Side-chain substitutions in a minibinder for a Thermoleptolyngbya DUF4332 protein

The surface covered by the binder lay mostly on helices of the target, a DUF4332 domain-containing protein from Thermoleptolyngbya, with a few loop residues among them. All structures and binding effects described here were computed, and none was measured.

Target sequence: MPPKSRETLPQPIRSCNWAIAQLPGLSAENLDLLHRAGFKTTLEFWQRTQTPAQRHNLAAHLQLHPKYVNKWAALCDLARIPAVGCTYCGLLLHTGIISVQQLADTPLPKLHRQLMRLQIATMQRQDLCPPLGDVSLWVEQARQLGPTRR

Starting binder: NKKELKELEEAKKKFKKLLKKLKKILKKADDFDEEDKEKLELYILIMEDIIELVKEAIKNVKKNKKGSKDFAKIAKKYLKFAKEIIIEMLKQ

The two are predicted to dock like this:
Amino acid sequence: MPPKSRETLPQPIRSCNWAIAQLPGLSAENLDLLHRAGFKTTLEFWQRTQTPAQRHNLAAHLQLHPKYVNKWAALCDLARIPAVGCTYCGLLLHTGIISVQQLADTPLPKLHRQLMRLQIATMQRQDLCPPLGDVSLWVEQARQLGPTRR
Amino acid sequence: NKKELKELEEAKKKFKKLLKKLKKILKKADDFDEEDKEKLELYILIMEDIIELVKEAIKNVKKNKKGSKDFAKIAKKYLKFAKEIIIEMLKQ
């Protein structure tokens, strides 16, 4: 039986895009600031914060410390992964994962161990306890998205 | 309860010292490129968030709030986890 490889090959996954309001940990004040600066989506924010110079210049424009723009850029980068999104980008950040490339390069057993420890610290949130299969999908999708700008 | 509070305070103190050393390294890092400096700054921000969570855990234990013993144990594990993140980052 000949394979239908060209027609049945899965498409490369694509970056997901979320309303910027869904980014975790964003204060109402900072959300308003981002909206007034013209940022409506996470992908748009990520696209305009690709280089250290872009992040620095944006932080100066917003009159914010650069570390906050760097944090939002990291969250928006991670949120591009379909299985991660805005739902889990904050969780990954708190495990020390700050980019899609770093996630792609992280050994699954190490990542799962870090996530289990973090979930123990937040044990009142069952929806924040991703099973190993979901975590494996995060890593696989990060690899499929390929290298990110840093 | 008192033992758990003492252990949590000690763990927080050790973690704060480690974070202070990390900040000092950043200040002296004239030969770090901008990307590495940004990465280190972001990890510092993450670690500061963890310290705030531990402070809240200590406050809850002192007030003897519901679940405070379990929360203190969780916060101690969180500090150990955060230390591993710093060590991994320094391997860069």

The starting binder, a helical protein of 92 residues, could not be placed reliably on the target. Each variant was made from, and compared with, the best design so far, called the parent sequence. All substitutions were in the binder.

(1) Glu35→Gln and Glu48→Arg in helix 2, with Glu84→Arg in helix 3, came out behind in the prediction. The variant traded negative charge for neutral or positive side chains, but neither it nor the parent sequence had a dependable binding mode, so contacts could not explain the loss.

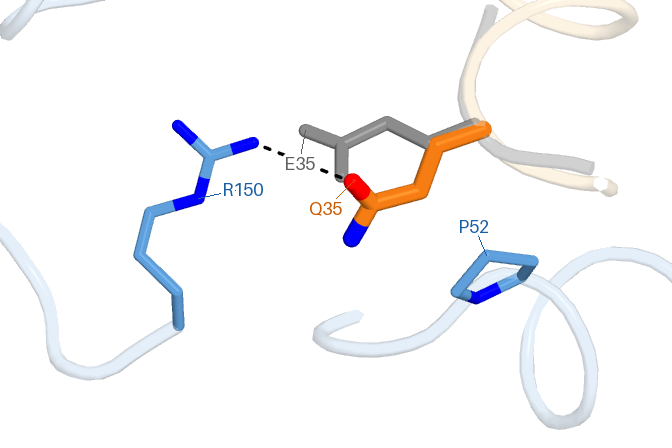
Binder Glu35→Gln near target Pro52 and Arg150, with the old side chain gray, the new one orange and target residues blue. Only one of the repeated predictions is pictured each time, with dashes for its possible hydrogen bonds; some don't hold up in repeat predictions, and the text doesn't count them.

(2) Glu41→Arg in helix 2, paired with Glu88→Asp in helix 3, was disfavored by the calculation. One substitution reversed a charge and the other shortened an acidic side chain. Placement stayed uncertain, and neither could be singled out.

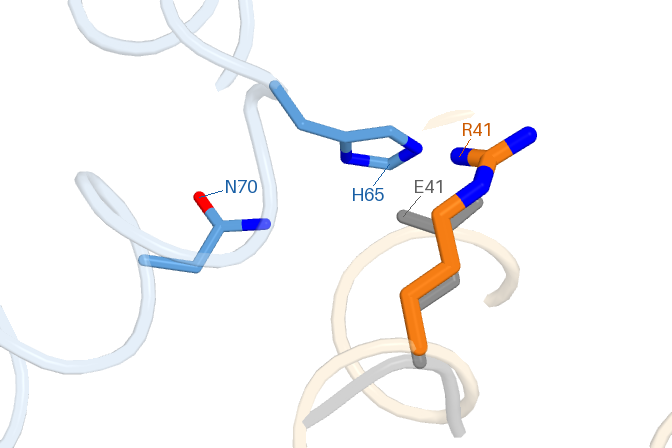
Binder Glu41→Arg with target His65 and Asn70.

(3) Lys80→Glu in helix 3 left the prediction essentially level. This charge reversal did not settle the binder on the target and was not kept.

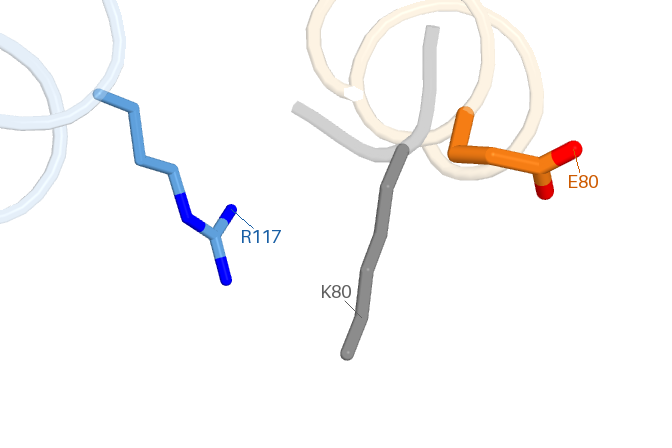
Binder Lys80→Glu beside target Arg117.

(4) The calculation disfavored Ile46→Tyr combined with Asp49→Leu. The pair put an aromatic ring and a nonpolar side chain on neighboring turns of helix 2, without producing a credible interface.

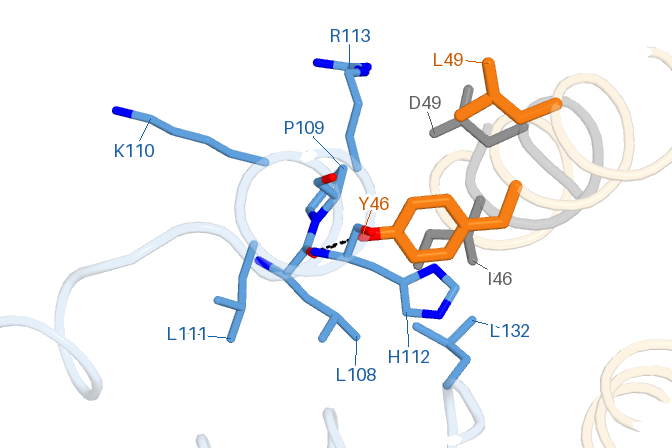
Binder Ile46→Tyr and Asp49→Leu near target Leu108 to Arg113 and Leu132, with the old binder laid onto the new pose.

(5) Ile46→Asp alone came out behind in the prediction. Aspartate is less hydrophobic than isoleucine and less suited to a helix. Either property might have mattered, although there were no trustworthy contacts to consult.

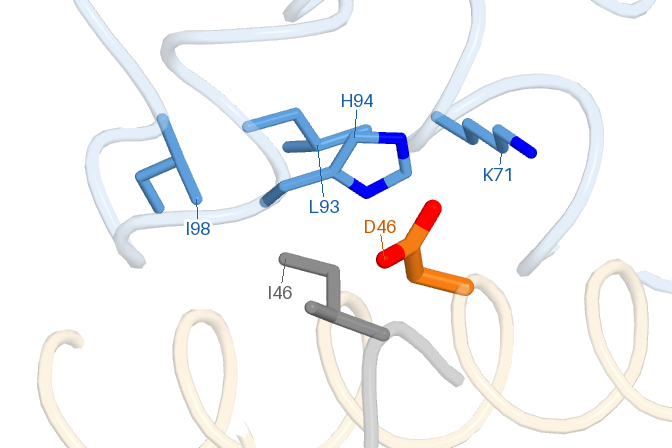
Binder Ile46→Asp among target Lys71, Leu93, His94 and Ile98.

(6) Ile46→Lys, together with Tyr78→Asp in helix 3, was also disfavored by the calculation, and the binding mode remained unresolved. Tyrosine, aspartate and lysine at position 46 had now all appeared in poorer variants. This hinted at a preference for an aliphatic side chain, though only aspartate had been tested alone.

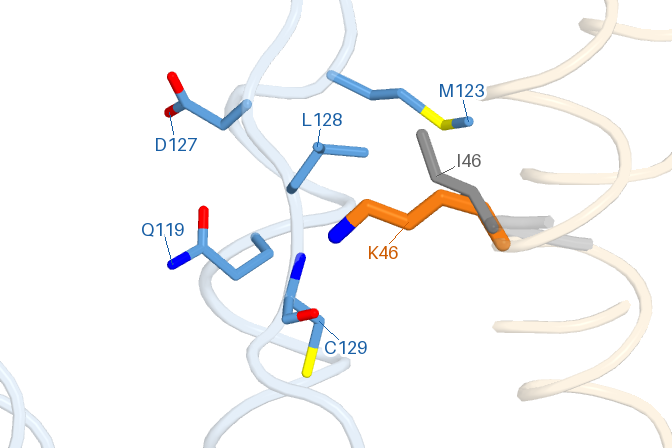
Binder Ile46→Lys near target Gln119, Met123 and Leu128, with the old binder laid onto the new pose.

(7) With Tyr43→Phe and Leu45→Asn, the variant fell behind in the prediction. Helix 2 lost a hydroxyl at one position and gained a polar amide at the other, but the modelled complex was too uncertain to supply a reason.

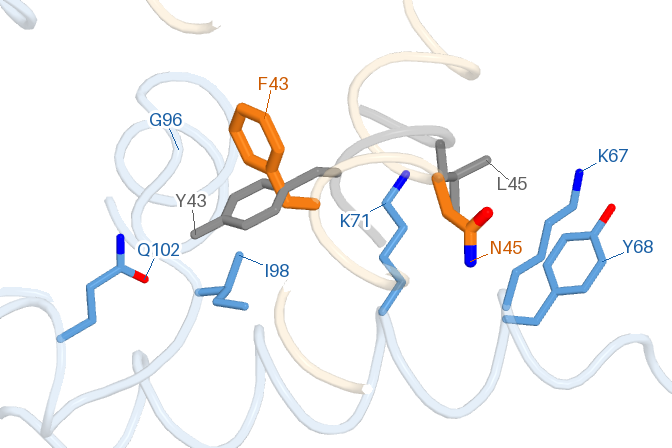
Binder Tyr43→Phe and Leu45→Asn with target Lys67, Tyr68, Lys71, Gly96, Ile98 and Gln102.

(8) Lys39→Asn and Tyr43→Phe in helix 2, with Phe81→Val in helix 3, were disfavored by the calculation. No reliable placement emerged, and the effects could not be separated. The starting binder remained the parent sequence.

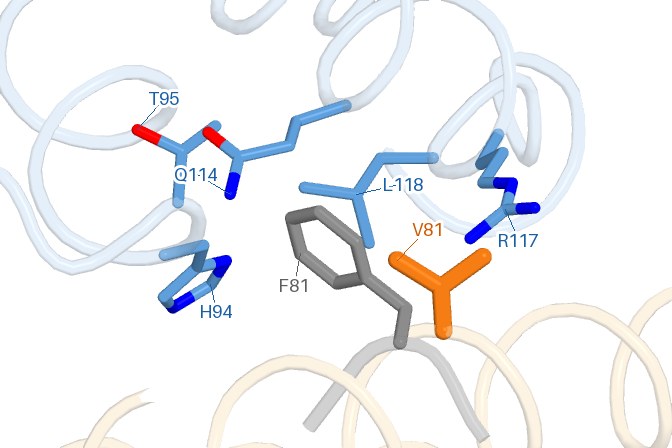
Binder Phe81→Val with target His94, Thr95, Gln114, Arg117 and Leu118.

(9) Glu38→Gln in helix 2 and Asp70→Asn in helix 3 came out ahead in the prediction. The binder now had a defined position. Its Gln38 rested against target Pro52 and hydrogen-bonded to that residue's backbone and to target Arg55, while binder Asn70 made no lasting contact. An amide can donate a hydrogen bond to a backbone carbonyl, which a carboxylate cannot, so Gln38 was the plausible contributor, though it was not tested alone. Both substitutions were carried forward.

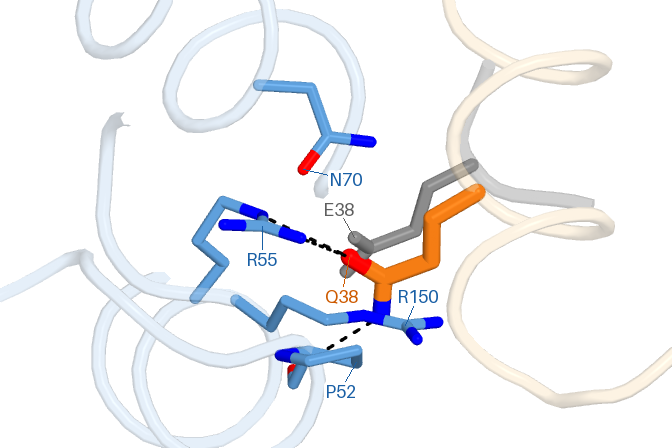
Binder Glu38→Gln with target Pro52, Arg55, Asn70 and Arg150.

(10) Glu35→Arg in helix 2 was strongly disfavored by the calculation. Binder Glu35 had lain against target Pro52 and formed a salt bridge with target Arg55; with arginine in its place, the binder could no longer be positioned reliably. Replacing an attractive charge pair with a repulsive one was the likely cause. The loss in variant 1, which neutralized this glutamate among other changes, was consistent with that reading.

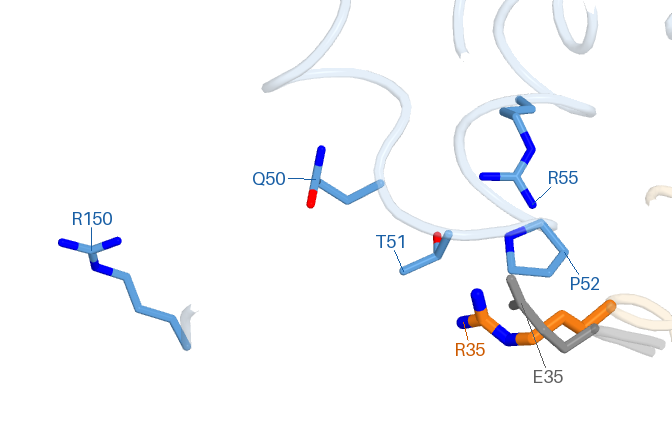
Binder Glu35→Arg near target Gln50, Pro52 and Arg55.

(11) Asp49→Glu in helix 2 came out far ahead in the prediction. The aspartate had only grazed target Lys71 and His94, whereas the glutamate formed a salt bridge with Lys71 and a hydrogen bond with His94. The charge was unchanged, so the extra methylene probably supplied the reach these interactions needed. The leucine of variant 4 could have made neither. Glu49 joined the parent sequence.

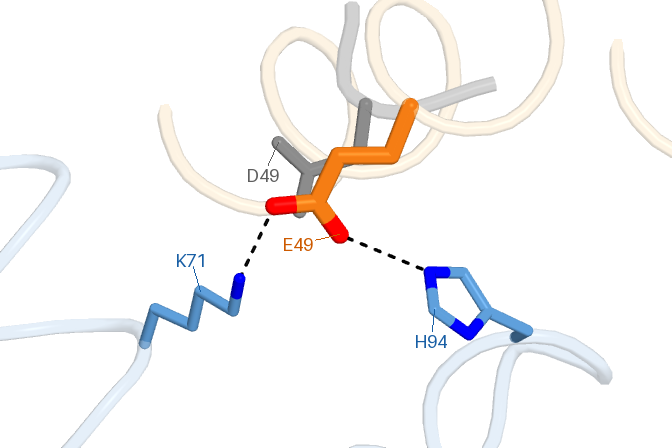
Binder Asp49→Glu with target Lys71 and His94.

(12) Val61→Ala in helix 2, with Ile74→Arg and Lys77→Gln in helix 3, was favored by the calculation. Position 61 had no persistent contact before or after. Binder Ile74 had touched target Ala121, and Arg74 lay instead along target Ile120 and Met123. Binder Gln77 met target Arg117 and Ile120, where the lysine had made no stable contact, perhaps because a neutral amide is easier to place beside arginine. Elsewhere, binder Glu49 and Ile50 gained packing against target His94, and binder Leu53 against target Thr122, while binder Tyr78 lost contact with target Leu118. All three substitutions were kept, with their individual shares unknown.

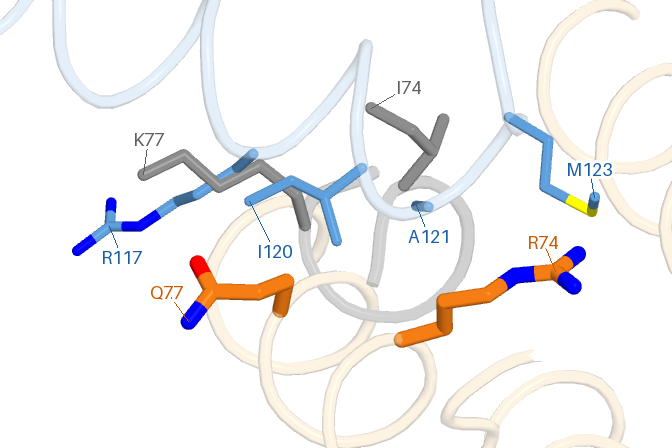
Binder Ile74→Arg and Lys77→Gln with target Arg117, Ile120, Ala121 and Met123, the old binder laid onto the new pose.

(13) The helix 2 pair Leu45→Phe and Ile50→Asn came out behind in the prediction. Binder Phe45 kept the leucine's contacts with target Lys67 and Lys71 and added Tyr68. Binder Asn50 stayed against target His94 and gained a hydrogen bond to its backbone. Helix 3, however, lost the hydrogen bonds from the binder's Phe81 backbone to target Gln114 and from binder Glu88 to target Gln102, as well as the packing of binder Ile85 against target Thr95. The local gains may have been offset by a poorer fit of the neighboring helix.

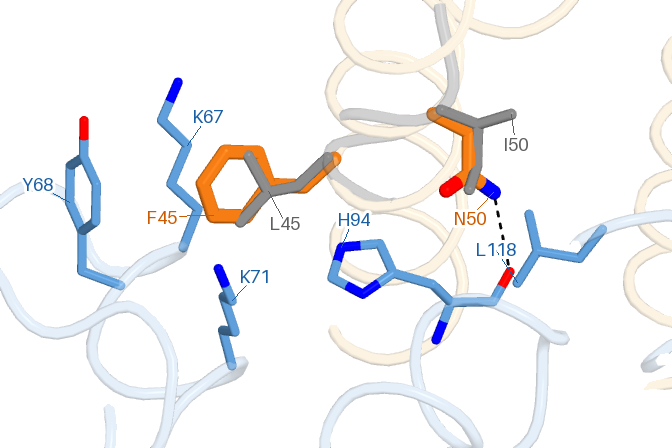
Binder Leu45→Phe and Ile50→Asn with target Lys67, Tyr68, Lys71, His94 and Leu118.

(14) Glu10→Lys in helix 1, Phe32→Lys in a loop and Lys59→Tyr in helix 2 made no appreciable difference to the prediction. None of these positions engaged the target consistently, with either side chain. Binder Ala57, Ala61 and Phe71 gained contact with target Met123, and binder Gln92 lost contact with target Gln102, to little net effect. The parent sequence was retained.

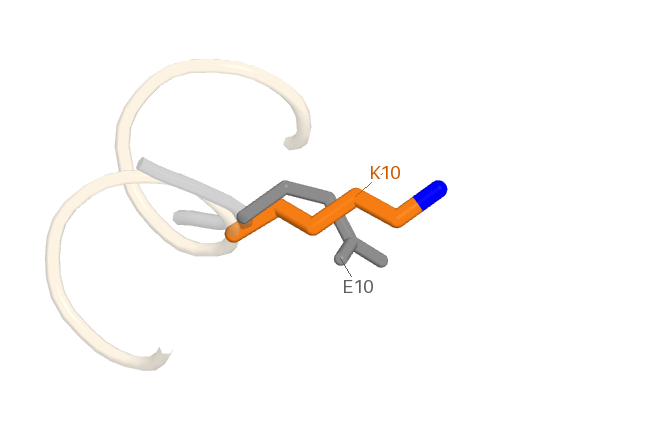
Binder Glu10→Lys, with no target residue close enough to be drawn.

(15) Arg74→Ile, Gln77→Lys and Phe81→Lys, all in helix 3, came out far behind in the prediction. Binder Phe81 had nestled among target Thr95, Gln114, Arg117 and Leu118, its backbone hydrogen-bonded to Gln114. Neither Lys81 nor Lys77 held a contact, and Ile74 only brushed target Arg117 and Ala121. The binder shifted, and its Ala57, Lys80 and Glu84 lost their contacts with target Thr122, Arg117 and Gln114, respectively. Added lysines probably suited this partly nonpolar, arginine-bearing patch poorly, but the reversals of variant 12 could not be separated from the change at position 81.

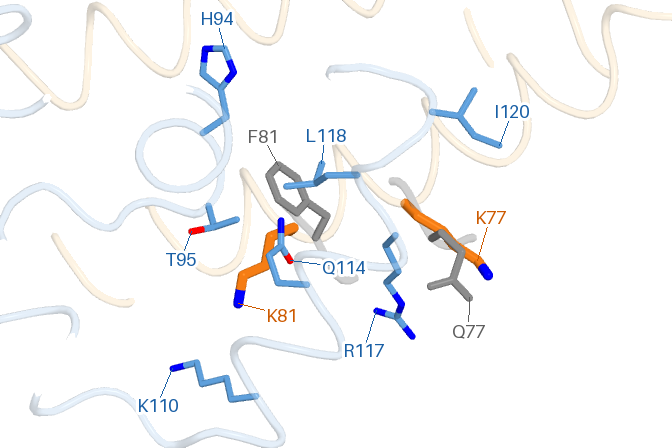
Binder Phe81→Lys and Gln77→Lys near target Thr95, Gln114, Arg117, Leu118 and Ile120.

(16) The calculation favored Leu45→Val in helix 2 combined with Phe81→Val in helix 3. Binder Val45 kept contact with target Lys67 but not Lys71. Binder Val81 gave up target Thr95, yet preserved the backbone hydrogen bond to Gln114 and the packing against Gln114, Arg117 and Leu118. Binder Tyr78 regained target Leu118, and binder Ile85 reached target Gly96. In exchange, binder Tyr43 lost its hydrogen bond to the target's Gly96 backbone, and binder Glu49 and Leu53 no longer packed against target His94 and Thr122, respectively. Smaller nonpolar side chains may have let the helices settle better, although the contacts gave a mixed picture. Val81 had also appeared in the poorer variant 8, so any benefit may have depended on its background. Both substitutions were kept.

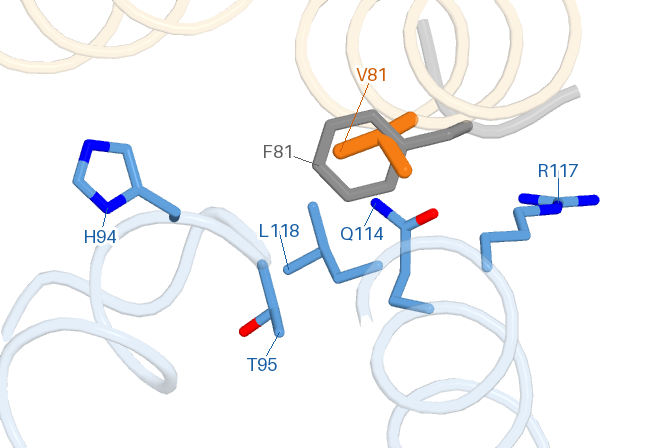
Binder Phe81→Val alongside target His94, Thr95, Gln114, Arg117 and Leu118.

Variant 16 was the best design overall, far ahead of the starting binder in the prediction and with a confidently modelled interface. It carried Glu38→Gln, Leu45→Val, Asp49→Glu, Val61→Ala, Asp70→Asn, Ile74→Arg, Lys77→Gln and Phe81→Val.

Final binder: NKKELKELEEAKKKFKKLLKKLKKILKKADDFDEEDKQKLELYIVIMEEIIELVKEAIKNAKKNKKGSKNFAKRAKQYLKVAKEIIIEMLKQ

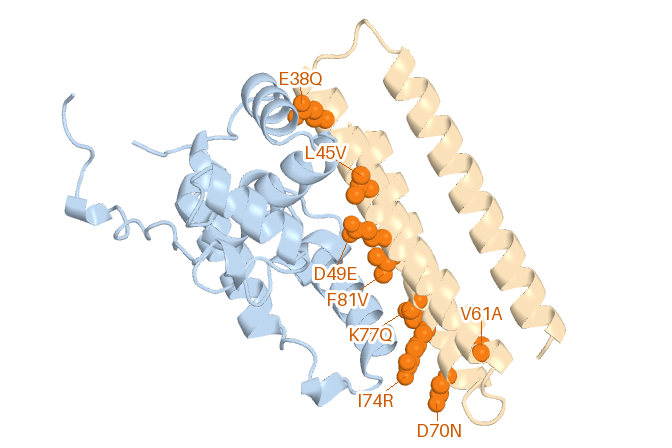
The final complex, with the target pale blue, the binder pale orange and side chains that differ from the start as orange spheres.

The predictions favored a binder that met this target with helices 2 and 3. On helix 2, the clearest preferences were an acid at position 35, facing target Arg55, and glutamate rather than aspartate at 49, reaching target Lys71 and His94. An amide at 38 suited target Pro52, Arg55 and His56. Nonpolar binder Leu42, Val45, Ile46 and Ile50 covered the surface formed by target Lys67, Lys71, Leu93, His94 and Ile98.

On helix 3, the predictions favored a nonpolar residue at 81 against target Gln114, Arg117 and Leu118, neutral Gln77 beside target Arg117, and Arg74, which in the final model hydrogen-bonded to the backbone of target Ala121. These preferences all came from combined substitutions. Binder Tyr78 and Ile85 added packing, and binder Glu88 formed a salt bridge with target Lys110. The calculation argued most directly against arginine at 35 and aspartate at 46 and, less specifically, against lysines at 77 and 81 or phenylalanine at 45 paired with asparagine at 50.